Side-chain recognition between a helical minibinder and a DUF3806 protein

The target was a DUF3806 domain-containing protein from Bacteroidota, and the binder an 80-residue helical design.

Target sequence: MSEQRLKLTRDDFEEWLFSLPDKQQEFKTLFFDKTGVKLDYSIEALDDIEAWLLNSFEKKEDLLKEDNKHLLDLIVSYVGGIFRENLNAKWDIDLENEKNAYYRLPIITNDQMSVPVSPHTLITASIGRKKGNFISTVLKNTIKNLNK

Starting design: SDKILIEYYENVINLVTMLVKQNPNHEDVQEVKDALKANKAFLKELQDGHKAGKPLTKKTRKQVEKAISDLAELIAVMMS

Predicted starting complex, target first:
Amino acid sequence: MSEQRLKLTRDDFEEWLFSLPDKQQEFKTLFFDKTGVKLDYSIEALDDIEAWLLNSFEKKEDLLKEDNKHLLDLIVSYVGGIFRENLNAKWDIDLENEKNAYYRLPIITNDQMSVPVSPHTLITASIGRKKGNFISTVLKNTIKNLNK
Amino acid sequence: SDKILIEYYENVINLVTMLVKQNPNHEDVQEVKDALKANKAFLKELQDGHKAGKPLTKKTRKQVEKAISDLAELIAVMMS
């Protein structure tokens, strides 16, 4: 992930963006096959996803294994999609400033957000924090901050 | 390349520092402050070594990359 992140091009990012609707549908199908739960692209779906993450992975390194690279991409695509919708935001990437804290990392942001959201880091943090509602709490807090 | 990685690390530390200042009452803020203290000390060591012409070893680069990844997660913690 970090090595791939450092080598992404603008064309790679645009191609990734084009793929997101298909990946989001693929994740929904995969999640139903694994859990019997039909995700509905809601904030509440984030808690279902986090519960599954906590039951499936003891630590973030288990998810970050090469064999799970595609799975992680699907989760990022779906979780990020929920954030994009609820924040009226866009996906973005910084491919030019190598000193930017978010350099080459896909983020969710808009003009009113002082700190962008990285779905990748939300997912890994949620496994480490083991709260069960970590991802949805970040979204709810961000919505609250933007409504001020 | 060493300079770029070190400056990247510094900018992530600065972002987390800003979040601590903006959210002093966050329930996890002391954990994040403790992590910042350790990371700021490591950053100074790297900066001093670079000024002295000491190239980063492969092991040290991995340590910096892991530290950056851990700090990025603390950004999410401060947003929670």

The binder's first helix lay along the target's E98–Y102 loop. Binder E27, D28 and E31, around the start of the second helix, formed salt bridges with target K131 and R129. The third helix rested against target K60, T124, A125 and F134, and its end hydrogen-bonded through the backbone to target N141. All structures and changes in binding described here were computed, and none was measured at the bench.

1. The first mutant combined V12I and A72T, and predicted affinity held level. Binder I12 lay against target A101 as valine had, while T72 firmed up a marginal contact with target T121. The starting sequence remained the working design.

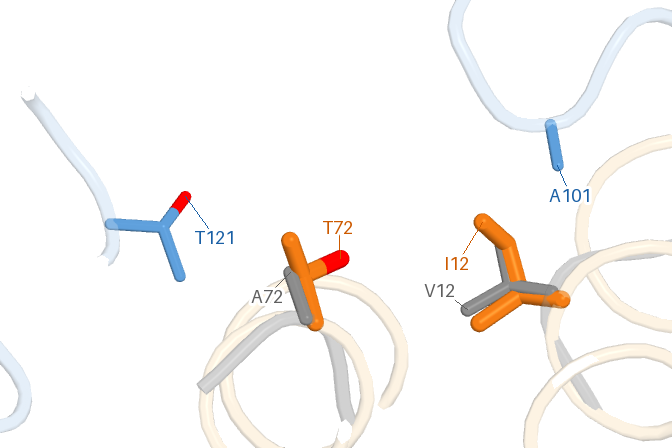
V12I and A72T beside target A101 and T121, with old side chains gray, new ones orange and target residues blue. The close-ups each come from a single predicted structure, whose polar contacts are dashed; a bond that most other predictions lack is treated as absent in the text.

2. With Y8E, predicted affinity rose. The tyrosine in the first helix had packed on target N100 and A101 and hydrogen-bonded to the A101 backbone. Glutamate instead lay against target K99 and formed a salt bridge with target R5. A flexible, charged side chain may have suited this polar edge better than a ring. The mutant became the working design.

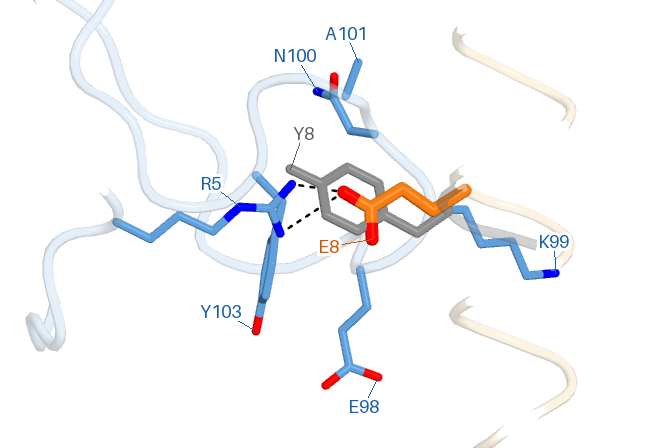
Y8E with target R5 and the E98–A101 stretch.

3. The I75Y mutant was predicted to bind far worse. In the third helix, isoleucine had only grazed target Y102 and V115, whereas tyrosine packed on both and hydrogen-bonded to the backbone of target P116. These additions did not explain the loss, although the ring may have displaced the helix, since binder E73 left target T121.

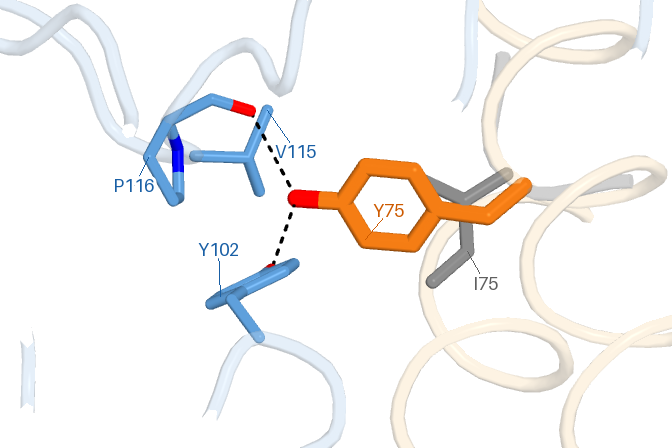
I75Y with target Y102, V115 and P116.

4. L19A, E27G, E31N and V77A together made predicted affinity fall steeply. Binder positions 27 and 31 lost their salt bridges to target K131 and R129, and alanine at 77 still reached target F134 but no longer R129. Position 19 lost a faint contact with target V115. Loosening the hold on R129 from two sides was a plausible cause, though no mutation was isolated.

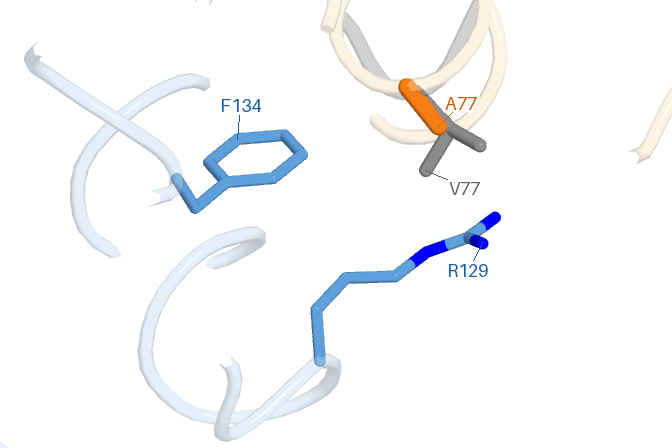
V77A with target R129 and F134.

5. A mutant carrying L15H, E31Q, S69N and E73I was predicted to bind much worse, and could not be placed reliably on the target. It gave up the acids that had paired with target R129 and K60, along with side chains near target Y102 and M1. Which change mattered remained unclear.

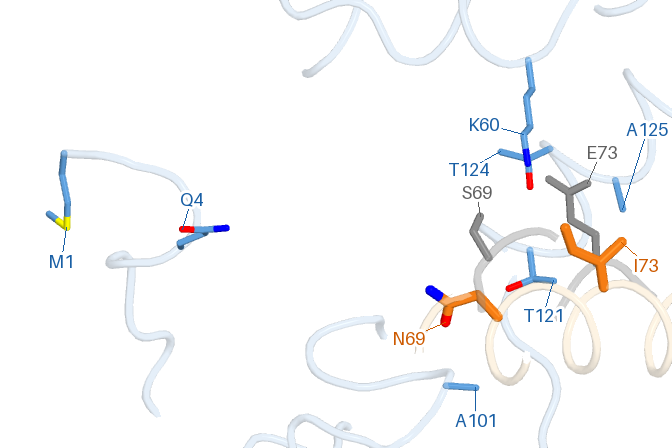
E73I and S69N with target residues including M1, K60, T124 and A125.

6. Predicted affinity fell with E73Y and S80E. Tyrosine at 73 packed on target A125 and G128 but lacked the glutamate's bonds to K60 and T124. The binder's terminal E80 gained salt bridges to target R129 and K131, while the existing bridges from binder E31 and D70 disappeared. The new acid may have competed with E31 for the arginine.

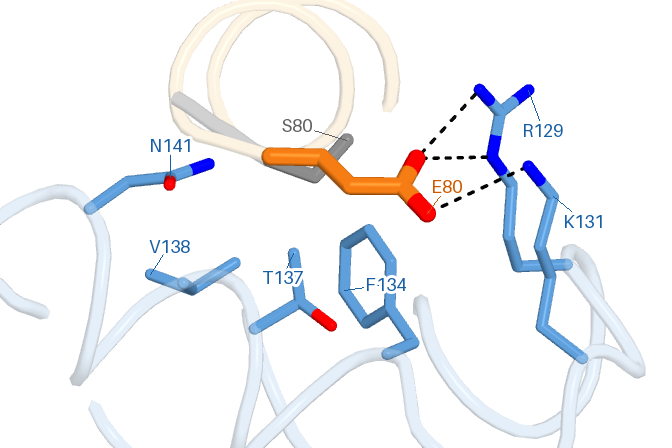
S80E with target R129, K131, F134, T137 and N141.

7. For E8F with E73K, predicted affinity dropped sharply, and no trustworthy pose emerged. Phenylalanine removed the charge that had paired with target R5, and lysine put a positive charge where the binder had faced target K60. Repulsion there was possible, but the two effects could not be separated.

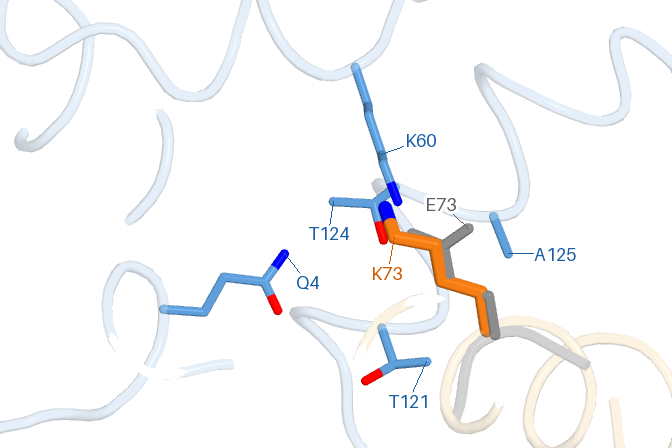
E73K overlaid on the earlier design's pose, with target K60, T121, T124 and A125.

8. The A72I, A76P mutant was predicted to bind better and became the working design. Binder position 72 exchanged contact with target M1 for T121. Proline at 76 kept the alanine's contact with target F134 and added T121 and L122. Proline usually strains a helix, but that cost may have been small so near the terminus, and both side chains offered more nonpolar surface.

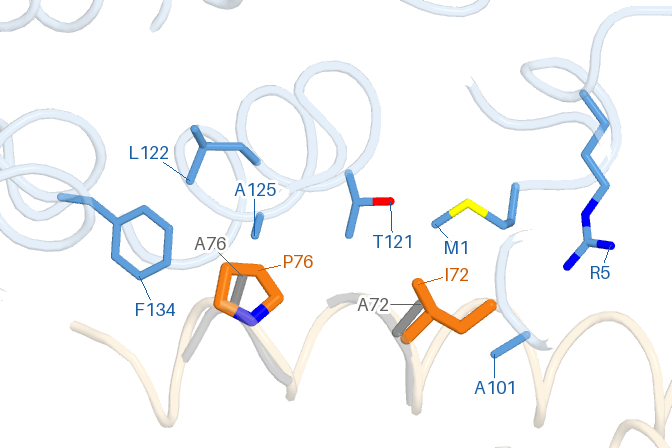
A72I and A76P with target M1, T121, L122 and F134.

9. E7D, E8K, D70T and L74F came next, and predicted affinity rose. Binder D7 preserved the salt bridge to target K99, and K8 packed on that residue as glutamate had. T70 gave up the bridge to target K60, F74 just brushed target R129, and binder I72 now lay against target A101 and Y102. Better seating of I72 may have helped, but no one mutation could be credited. All four entered the working design.

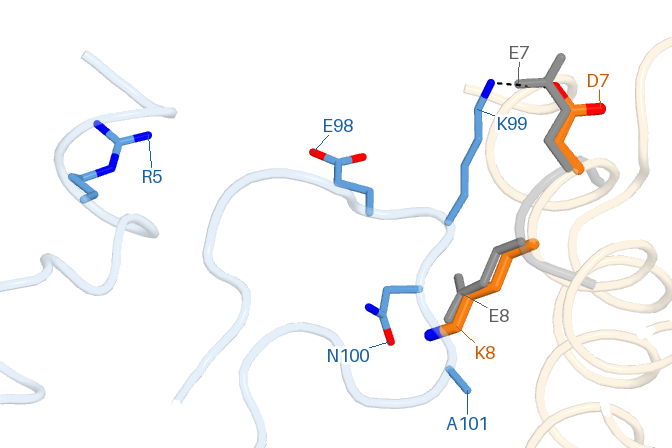
E7D and E8K with target R5 and the E98–A101 stretch.

10. Pairing V12A with I72F gave a mutant predicted to bind worse. Alanine at 12 nearly lost touch with target A101, while phenylalanine at 72 kept target A101 and Y102 and added L105 and T121. Either the thinner packing at 12 or crowding by the ring could have been responsible.

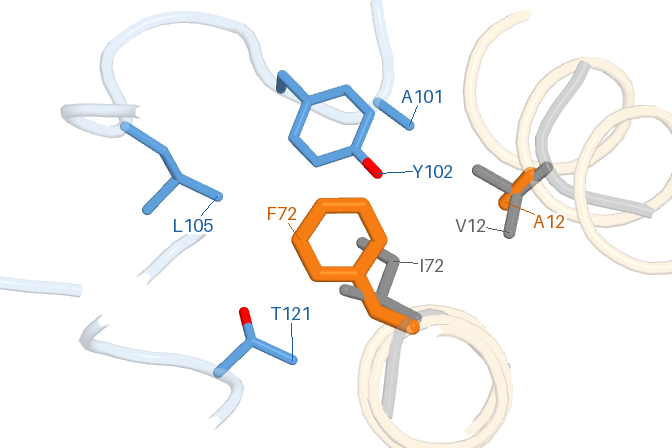
V12A and I72F with target A101, Y102, L105 and T121.

11. P76K alone sent predicted affinity far down. Proline had nestled against target T121 and F134, and the lysine mutant had no dependable pose. Since alanine had also been accommodated, this site probably required a compact, nonpolar residue and could not house a long, charged one.

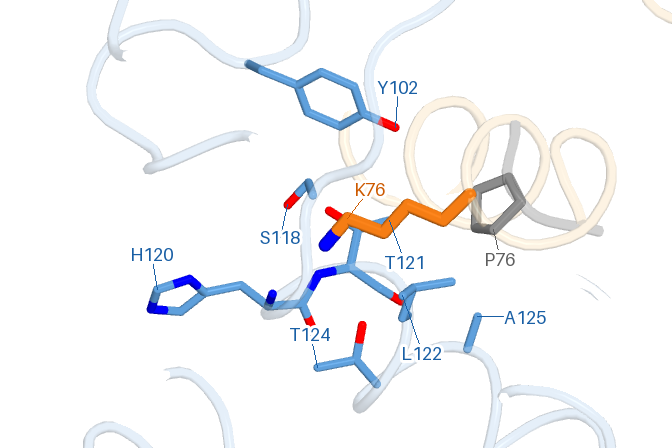
P76K overlaid on the earlier design's pose, with target residues including T121, L122 and A125.

12. E73A left predicted affinity essentially unchanged and was not adopted. Alanine lost the salt bridge to target K60 and the hydrogen bond to T124, retaining only light contact with target T121 and A125. The glutamate's bonds may barely have repaid the cost of shedding water. Their loss alone therefore seemed unlikely to explain the earlier declines involving position 73.

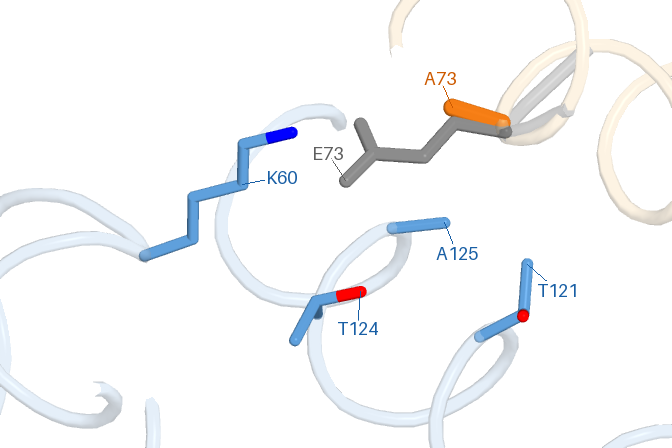
E73A with target K60, T121, T124 and A125.

13. The M79A mutant was predicted to bind about equally well. Packing on target V138 vanished, but the hydrogen bond to target N141, made by the binder's backbone, survived. The side chain apparently contributed little, though the working design retained it.

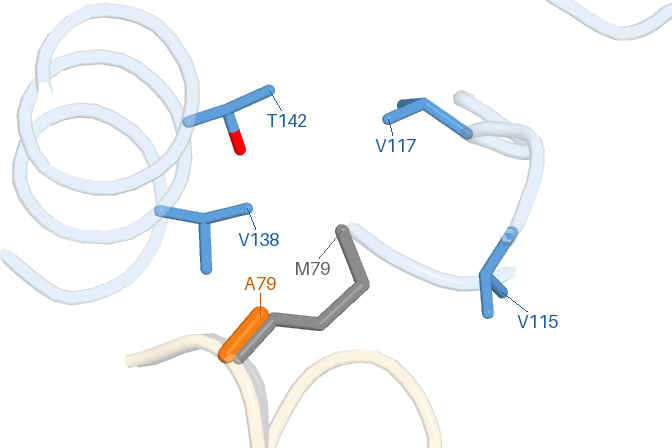
M79A with target V115, V117, V138 and T142.

14. With E27P, predicted affinity hardly moved. This binder loop position lost its salt bridge to target K131 and made no lasting replacement contact. Such peripheral ion pairs are often weakened by water. The working design kept E27.

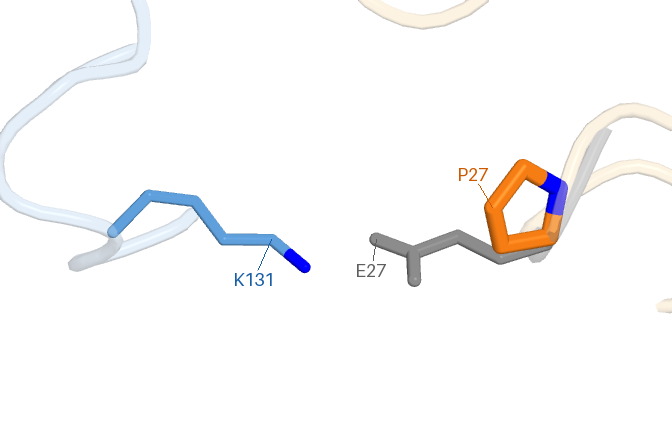
E27P with target K131.

15. D28Q, E73W, I75Q and V77W together were predicted to bind far worse. Binder Q28 traded a salt bridge with target R129 for a hydrogen bond, and the bridges from binder E27 and E31 also disappeared. The tryptophans broadly covered the old contacts, while Q75 hydrogen-bonded to target Y102 where isoleucine had packed. Weaker charge pairing, added bulk or the polar residue at 75 could each have contributed.

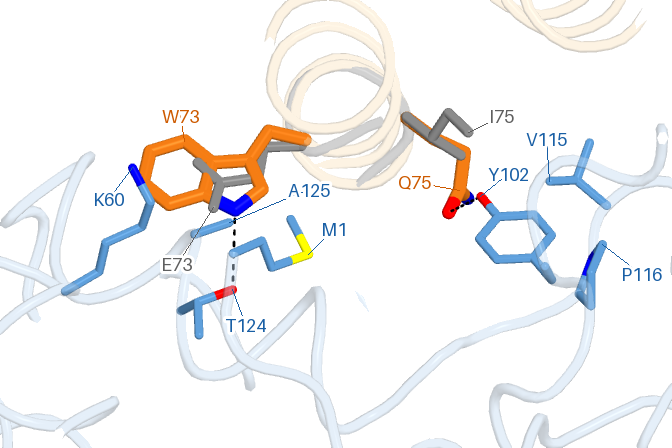
E73W and I75Q with target K60, Y102, V115, T124 and A125.

16. N14E, K21E, Q63K and M79Q produced no appreciable change in predicted affinity and were not carried forward. The first three positions made no persistent contact with the target before or after. Binder Q79, like alanine, lost target V138 but kept the backbone bond to N141.

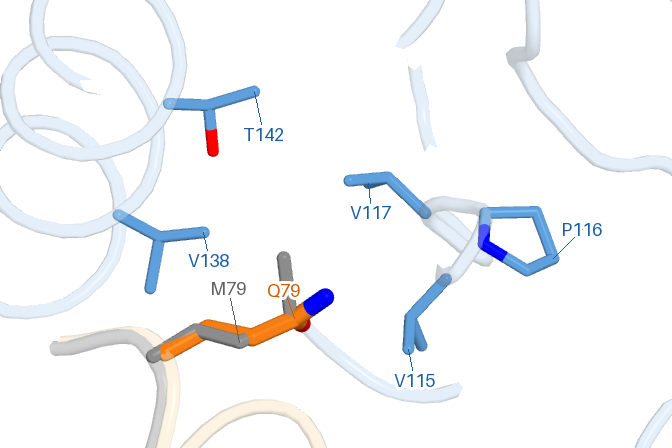
M79Q with target V115, V117, V138 and T142.

The best design was the ninth mutant, which differed from the start by E7D, Y8K, D70T, A72I, L74F and A76P. It was predicted to bind far better than the starting design, with a confidently modelled interface.

Final design: SDKILIDKYENVINLVTMLVKQNPNHEDVQEVKDALKANKAFLKELQDGHKAGKPLTKKTRKQVEKAISTLIEFIPVMMS

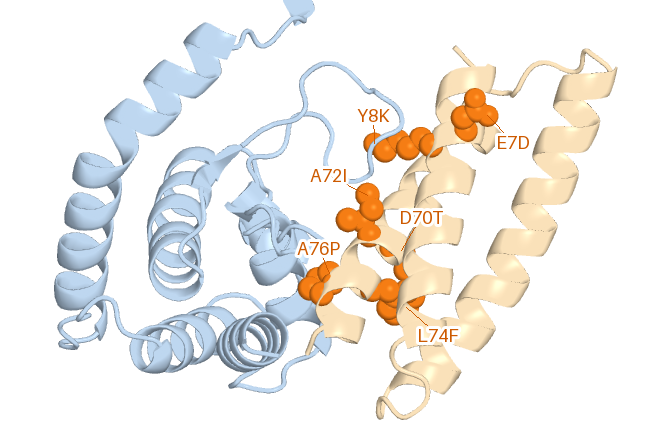
The final complex, with the target pale blue, the binder pale orange and side chains that differ from the start as orange spheres.

The predictions favored a third helix with moderately sized, nonpolar side chains: I72 and I75 against target A101 and Y102, a compact P76 against target T121 and F134, and V77 between target R129 and F134. On the first helix they favored a flexible, charged residue at 8 over tyrosine, and were compatible with either acid at 7 facing target K99 and with valine or isoleucine at 12. Binder D28 and E31 appeared worth keeping opposite target R129, because every mutant that disturbed this pairing fared worse, although always with other changes present. The side chains of binder E27, E73 and M79 were individually dispensable.

The clearest things to avoid were tyrosine at 75 and lysine at 76. Bulky or positive residues at 73 and phenylalanine at 72 were also suspect, on the weaker evidence of combined mutations. Across this surface, fit appeared to matter more to predicted affinity than added contacts.